# Nanobody design against SecB

The target is the protein-export chaperone SecB from Micrococcaceae.

Target sequence: MPKSQPELRELAARVAGSANLLDVRMLKTTVEHRGFPSGEYPMTYTLDIQPSAQFNEERHSLVVTSDFRMDMGEVMGDDRDGDVSEIATLEFTYVALFDTPQGVTFEADELNSFGATTGIFSIYPYAREYVQDMTGRLGLPPLTLDVYRVPASVNVQNNEADS

Starting nanobody, numbered sequentially along the chain: QVQLVESGGGLVQSGDSLRLSCTASGRISEFLAIGWYRQAPGKRRELVADILLFGYLNYADSVKGRFTISRDNTKDTVYLQMNSLKPEDTAVYYCNAERMFTGTEYWGKGTQVTVSS

Backbone model:
Amino acid sequence: MPKSQPELRELAARVAGSANLLDVRMLKTTVEHRGFPSGEYPMTYTLDIQPSAQFNEERHSLVVTSDFRMDMGEVMGDDRDGDVSEIATLEFTYVALFDTPQGVTFEADELNSFGATTGIFSIYPYAREYVQDMTGRLGLPPLTLDVYRVPASVNVQNNEADS
Amino acid sequence: QVQLVESGGGLVQSGDSLRLSCTASGRISEFLAIGWYRQAPGKRRELVADILLFGYLNYADSVKGRFTISRDNTKDTVYLQMNSLKPEDTAVYYCNAERMFTGTEYWGKGTQVTVSS
Repeated sequence: MPKSQPELRELAARVAGSANLLDVRMLKTTVEHRGFPSGEYPMTYTLDIQPSAQFNEERHSLVVTSDFRMDMGEVMGDDRDGDVSEIATLEFTYVALFDTPQGVTFEADELNSFGATTGIFSIYPYAREYVQDMTGRLGLPPLTLDVYRVPASVNVQNNEADS
Repeated sequence: QVQLVESGGGLVQSGDSLRLSCTASGRISEFLAIGWYRQAPGKRRELVADILLFGYLNYADSVKGRFTISRDNTKDTVYLQMNSLKPEDTAVYYCNAERMFTGTEYWGKGTQVTVSS
């Protein structure tokens, strides 16, 4: 059952009220030049973000990992939905480490909602900086990612990680 | 499969120091966390100290200022220096490591620390 944005915010608030961000670091990156733009048409991109949260109650550790995949292209022709010529792919992973107080516990849906909201918000500025830097290294116009907006609804994964 | 082997436990007097070691069969730099738990008879297991991602240190309130955790990545070994030991520190001390992504935990067999009055 998908959760609305207000429901995600409410679930995440229980975690966010207890968590302090300690650090954010990149774990992995892969950059691939797929082609060179003609310069005749606008550049476009897609961005897929897959967060996950890992909490250990006895250790009081909370870790959000976010995998990013960006596919960059040039739209061919006059139609914004036209064919896309592939230019580059960026795949990268950031990790955020949070501290939590002793004695707090969280449910899986609270952790997942935290990862999909506050977790991504904490990581996203690092991703924005990385993309801007990397587009420069690729010889493309620098790209500054817009603000992150939580999707209108998000499926909360079933508790398979608890198995 | 990672094995964790503790050493350094024993019987000491109140106020003494003791150093525990835990050697891993794999690279300790790849764990999300590695450190020490303890369990006294009739009590719940509790975190004593660990080293988290990026070198952040975590200590139980009861041991802060007395215990120091450290590691040597070249030897894949984590240490617990226990100073100013008290009878309340008497417990079996277990080495523990948690893998990133999967959350898999590995446990040593434990080493007994006994602090007499």

All structures and outcomes here come from computation, and none has been measured in an experiment.

## Step 1: L52->R + M100->S

Will SecB be bound less tightly after L52->R + M100->S? Yes, the prediction is weaker binding than for the parent, the best design so far, which here is the starting nanobody.

The binder's L52, in CDR2, rests against target R59, S61 and L97, while its M100, in CDR3, lies on target L27 and V95. The variant has no reliable binding pose. Arginine may be repelled by R59, and serine offers little nonpolar surface, but the two effects cannot be separated. The parent stays.

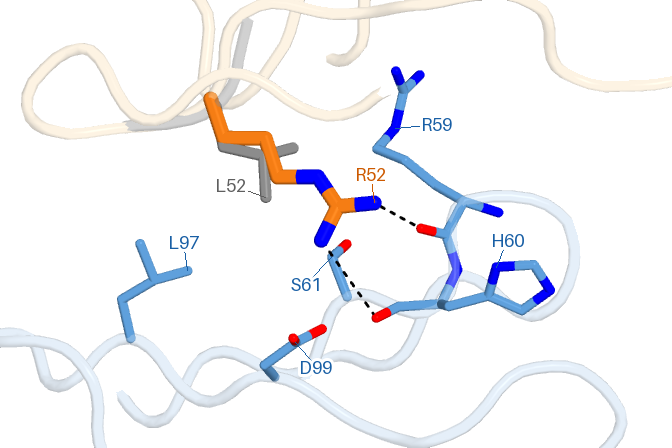
L52->R near target R59, S61 and L97, with the old side chain gray, the new one orange and target residues blue. These views use one predicted model apiece and draw its polar contacts as dashes; the description keeps to bonds found in a majority of the models.

## Step 2: Y56->W + E98->D

Is Y56->W + E98->D positive, negative or null for affinity? Strongly negative, by prediction, so the pair is dropped.

Y56 in CDR2 lies against target L22, D23 and L97, hydrogen-bonding to D23 and the L22 backbone. E98 in CDR3 hydrogen-bonds to target Q54 and N56 and forms a salt bridge with R59. The variant cannot be placed with confidence. Tryptophan lacks the hydroxyl and aspartate has a shorter reach, so either could disrupt these bonds.

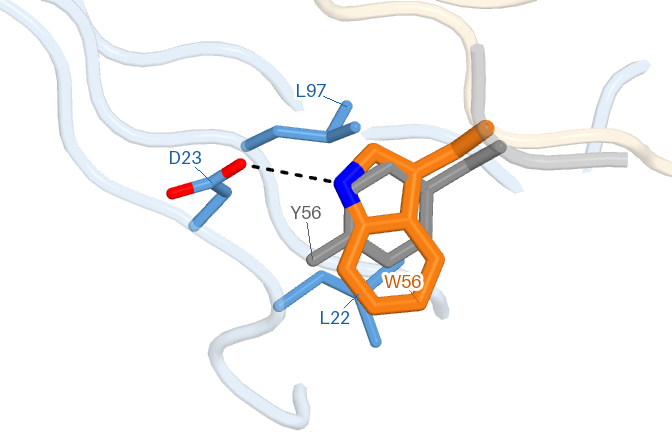
Y56->W beside target L22, D23 and L97.

## Step 3: Y56->F + F101->W

Does Y56->F + F101->W leave binding increased, decreased or unchanged? Greatly decreased, according to the model, and the parent is kept.

Phenylalanine preserves the ring of binder Y56 but removes its hydrogen-bonding hydroxyl. F101 in CDR3 sits on target L27 and T65, with its backbone bonded to Q54, and tryptophan may be too large there. No dependable pose emerges to tell these explanations apart.

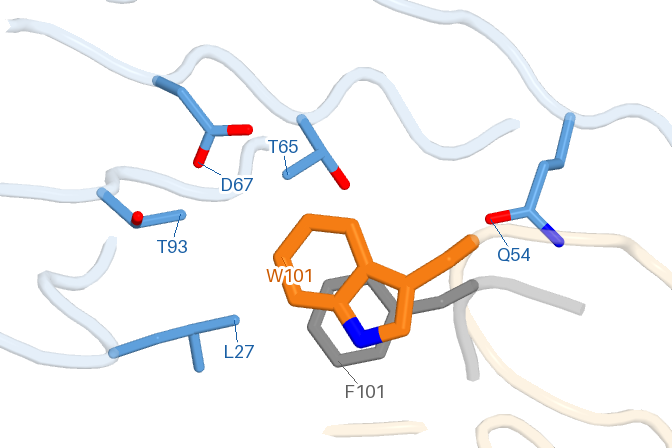
F101->W among target L27, Q54, T65, D67 and T93.

## Step 4: M100->S

Would I regret ordering M100->S? Probably, since predicted binding is much worse.

This replacement alone is enough to leave the pose uncertain. The binder's methionine covers L27 and V95, a nonpolar patch on the target's strands, which small, polar serine presumably leaves uncovered. M100 stays.

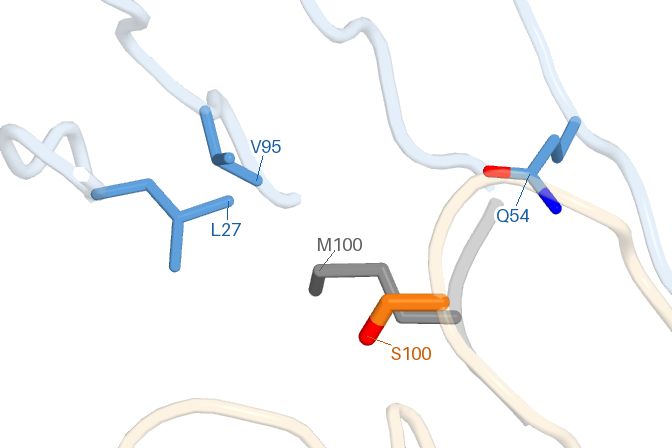
M100->S facing target L27, Q54 and V95.

## Step 5: L52->Y + F54->L

Will the target be held less tightly after L52->Y + F54->L? Yes, far less tightly in the model, so neither is adopted.

The binder's F54, in CDR2, spreads across target D23, R25, V95 and L97. Leucine is also hydrophobic but lacks that flat face, while tyrosine at binder position 52 may crowd target R59 and L97. With no trustworthy pose, both remain possibilities.

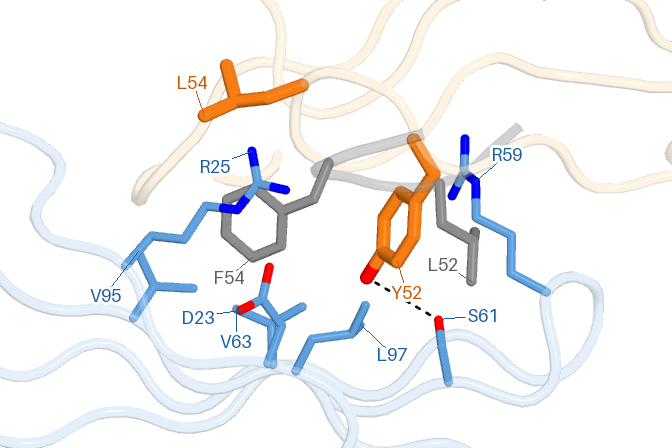
L52->Y + F54->L near target D23, R25, R59, V95 and L97.

## Step 6: F54->G + F101->W

How does F54->G + F101->W rate for affinity? Very negative, the prediction says, and the parent stands.

Glycine removes the whole side chain that the binder sets against target V95 and L97, and tryptophan again enlarges the ring beside target L27 and T65. The model finds no convincing pose. Losing the F54 ring is a plausible cause, though this step does not isolate it.

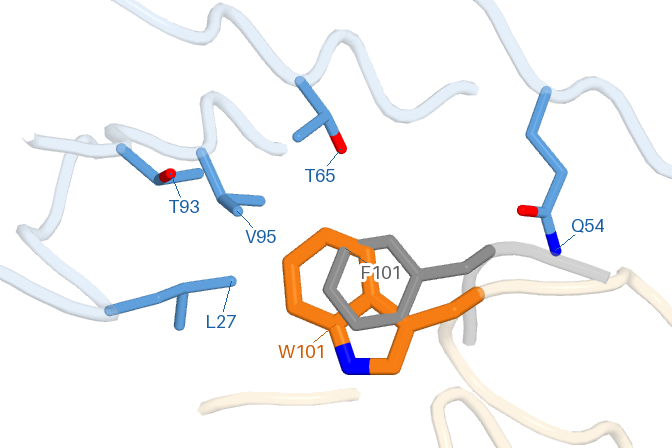
F101->W near target L27, Q54 and T65, with the variant laid onto the parent's pose.

## Step 7: N96->H + E98->D

Is binding increased, decreased or unchanged by N96->H + E98->D? It is predicted to decrease sharply, so both are discarded.

These CDR3 residues converge on R59, in a target helix: N96 through a hydrogen bond and E98 through a salt bridge. The variant has no settled pose. A bulkier histidine and a shorter acid may fit poorly around the arginine, even though the negative charge remains.

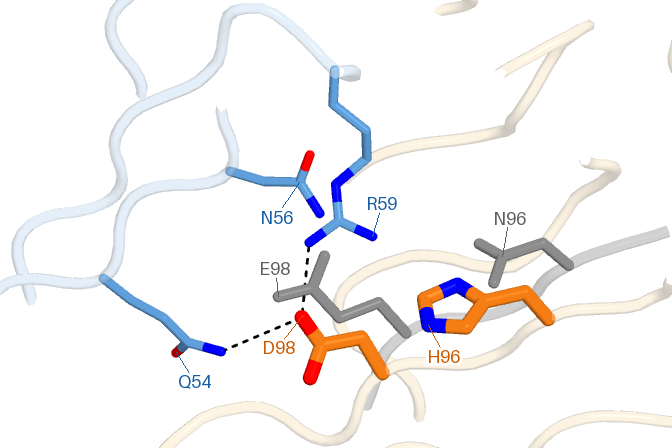
N96->H + E98->D around target Q54, N56 and R59.

## Step 8: F101->H

Is F101->H an order I would regret? Not really, as predicted binding is about the same.

The binder's histidine keeps the backbone bond to target Q54 and the contact with T65, but gives up L27. Elsewhere, hydrogen bonds from binder Y56 to target D23 and from binder E98 to target Q54 disappear. Position 101 apparently tolerates a polar side chain, but without a gain the parent is retained.

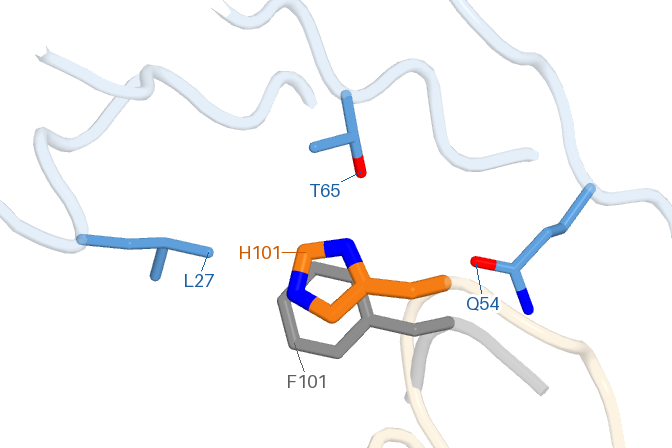
F101->H beside target L27, Q54 and T65.

## Step 9: F54->I

Will SecB be bound less tightly after F54->I? Yes, binding is expected to be much weaker.

Changing this binder residue alone leaves no credible pose. Isoleucine is nonpolar, but its branched shape probably cannot cover target D23, R25, V95 and L97 as a flat ring does. Hydrophobicity alone seems insufficient, and F54 stays.

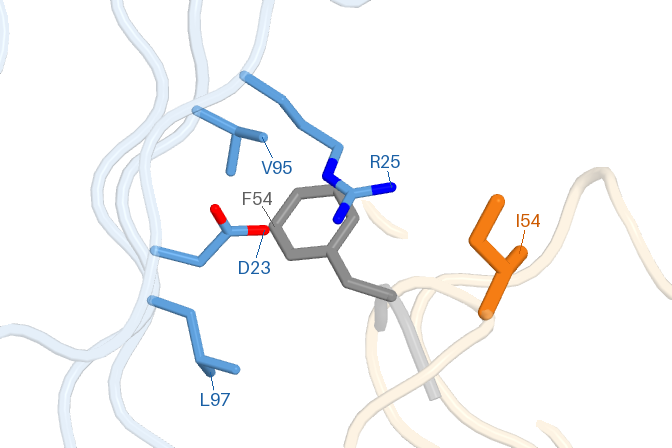
F54->I against target D23, R25, V95 and L97.

## Step 10: L53->F + F54->S

Should L53->F + F54->S count as positive, negative or null for affinity? Heavily negative, as computed, and the pair is set aside.

L53 in CDR2 contacts target V63, next to the patch under binder F54. The variant cannot be positioned reliably. Adding a ring at position 53 evidently does not make up for removing the one at 54, though its own effect is unknown.

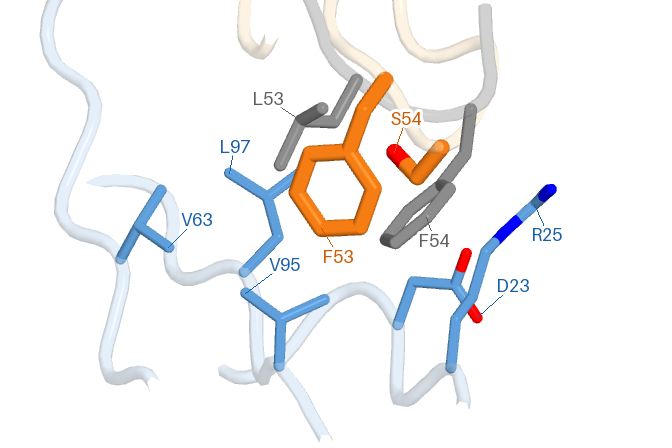
L53->F + F54->S near target D23, R25, V63, V95 and L97.

## Step 11: F101->R

Does F101->R increase binding, decrease it or leave it unchanged? It increases predicted binding, and the variant becomes the parent.

The binder's arginine keeps the backbone bond to target Q54 and trades packing on L27 and T65 for a salt bridge with D67. Binder L32, in CDR1, also gains contact with target Q54. A long, positive side chain probably suits this spot because it reaches an acid that neither phenylalanine nor histidine engages.

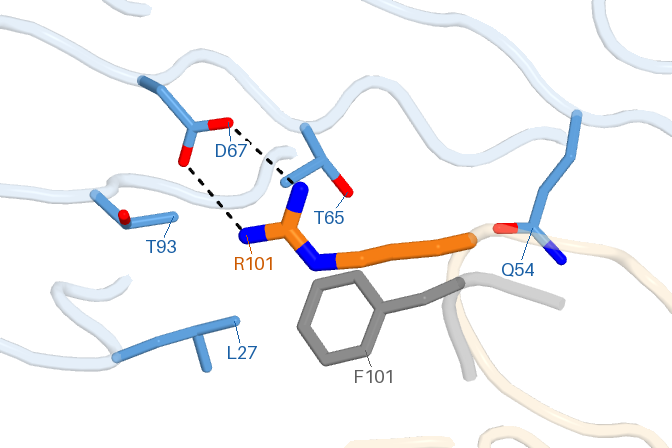
F101->R among target L27, Q54, T65 and D67.

## Step 12: F54->D + R101->W

Would I be sorry to have ordered F54->D + R101->W? Probably, because modelled binding falls steeply. The parent is unchanged.

Aspartate replaces the binder's ring with a negative charge near target D23, V95 and L97. Tryptophan cannot form the salt bridge that R101 makes with target D67. Either could explain why no reliable pose is found.

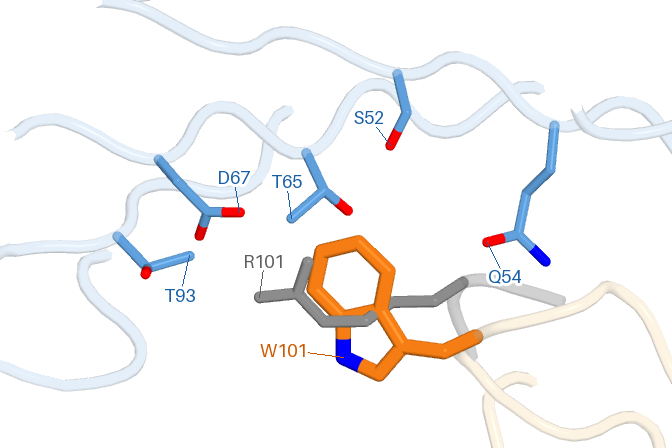
R101->W near target Q54, T65 and D67, with the variant laid onto the parent's pose.

## Step 13: N58->K + T102->S

Will the target be bound less tightly after N58->K + T102->S? No, more tightly by prediction, and both pass into the new parent.

In the outgoing parent, N58 of CDR2 only grazes target R59. Lysine hydrogen-bonds to the backbone of target R59 and H60 and forms a salt bridge with D99. In CDR3, T102 brushes target Q54, whereas serine has no lasting contact. Binder L52 also loses touch with target S61. The lysine's reach and charge are the likelier source of the gain, but neither replacement is tested alone.

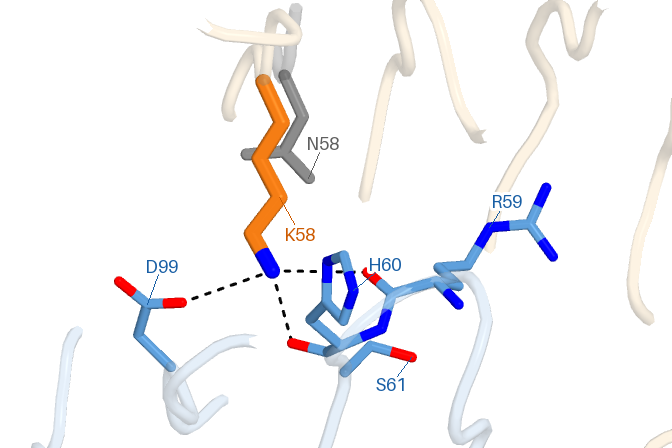
N58->K beside target R59, H60, S61 and D99.

## Step 14: K58->N + E98->K

Is K58->N + E98->K positive, negative or null for affinity? The prediction is deeply negative, so the parent holds.

Returning binder position 58 to asparagine removes the charge that pairs with target D99. Lysine at binder position 98 puts a positive charge where glutamate engages target Q54, N56 and R59. No pose is convincing. Since earlier parents dock with N58, repulsion from R59 is the stronger suspect.

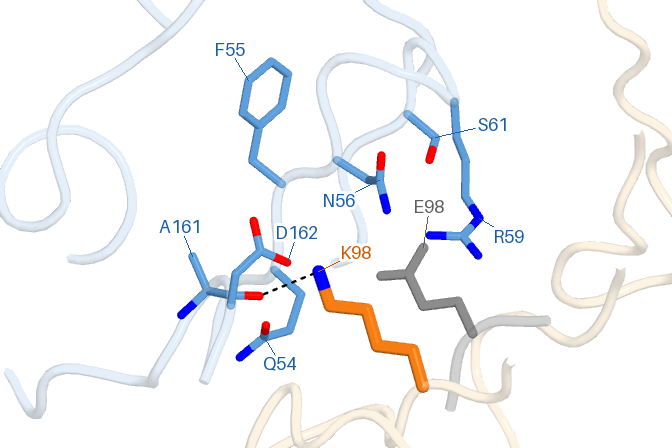
E98->K near target Q54, N56 and R59.

## Step 15: N96->S + G103->L

Is binding increased, decreased or unchanged after N96->S + G103->L? Decreased, in the model, and neither is kept.

The binder's serine still hydrogen-bonds to target R59 and adds a backbone bond to it. G103 in CDR3 skims target Q54, while leucine finds no steady partner. Binder L52 shifts from target R59 to L97, and binder Y37 and R101 gain contact with target R59 and T65, respectively. These contacts do not explain the decline.

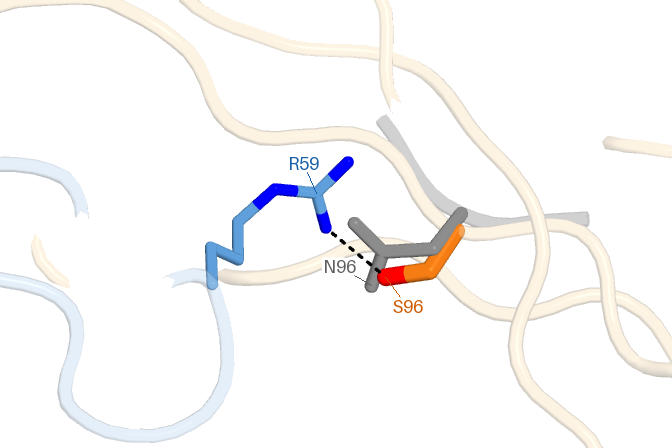
N96->S beside target R59.

## Step 16: M100->S + R101->F

Is M100->S + R101->F something I would regret ordering? Probably, with predicted binding far below that of the parent, which stays.

The binder's serine loses hold of target L27 and V95. Phenylalanine lies on L27 but gives up the D67 salt bridge and the backbone bond to Q54. Binder R99 loses its backbone bond to target Q54 too, while framework L47 picks up target H60. Both replacements likely contribute, consistent with steps 4 and 11.

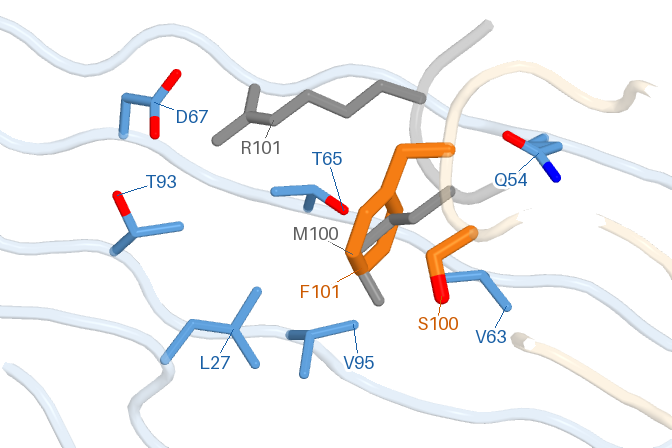
M100->S + R101->F near target L27, Q54, D67 and V95.

## Step 17: A33->G + M100->L

Will SecB be held less tightly after A33->G + M100->L? No, tighter binding is predicted, and both are carried forward.

A33 in CDR1 rests on target R59, which glycine scarcely reaches. Leucine exchanges methionine's packing on target L27 and V95 for light contact with L27, Q54, V63, T65 and V95. Binder E105 loses its salt bridge to target R59. The contacts do not account for the gain, and neither replacement can be credited alone, although leucine, unlike serine, keeps position 100 nonpolar.

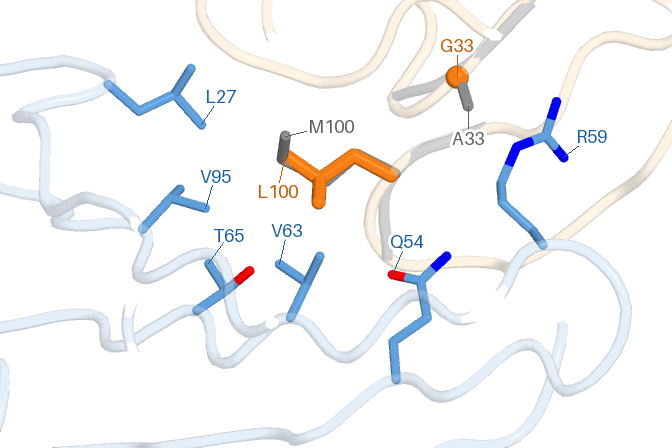
A33->G + M100->L near target L27, R59, V63 and V95.

## The best design

The best design carries A33->G + N58->K + M100->L + F101->R + T102->S. It is predicted to bind far better than the starting nanobody, with a confidently modelled interface.

Final sequence: QVQLVESGGGLVQSGDSLRLSCTASGRISEFLGIGWYRQAPGKRRELVADILLFGYLKYADSVKGRFTISRDNTKDTVYLQMNSLKPEDTAVYYCNAERLRSGTEYWGKGTQVTVSS

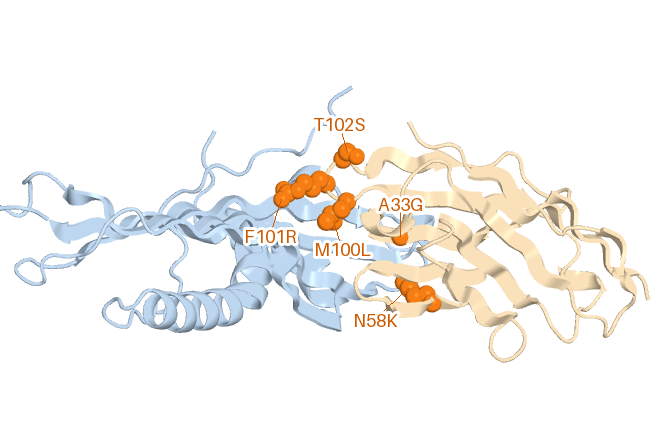
The final complex, with the target pale blue, the binder pale orange and side chains that differ from the start as orange spheres.

## What SecB wants from a binder

On the target's strands, the predictions favor nonpolar cover. Binder F54 lies over target D23, R25, V95 and L97, and every variant lacking that ring fares much worse. Binder Y56 bonds to the target's L22 backbone, L52 and L53 cover target L97 and V63, and position 100 suits leucine or methionine. The case for Y56 and L52 rests on paired replacements, and L53 is only changed together with F54.

Around the target's helical residues, the predictions favor complementary polar groups. Binder D50, N96 and E98 surround target R59, and framework R45 pairs with target E58. They also favor long, positive side chains that reach the target's acids: binder R101 for D67 and, less certainly, K58 for D99. CDR3 backbone bonds to target Q54 persist in the best design.

The predictions argue against removing the ring at binder position 54 or placing serine at 100. From paired replacements only, they also discourage shortening or reversing the charge of E98, replacing Y56, and putting tryptophan at 101.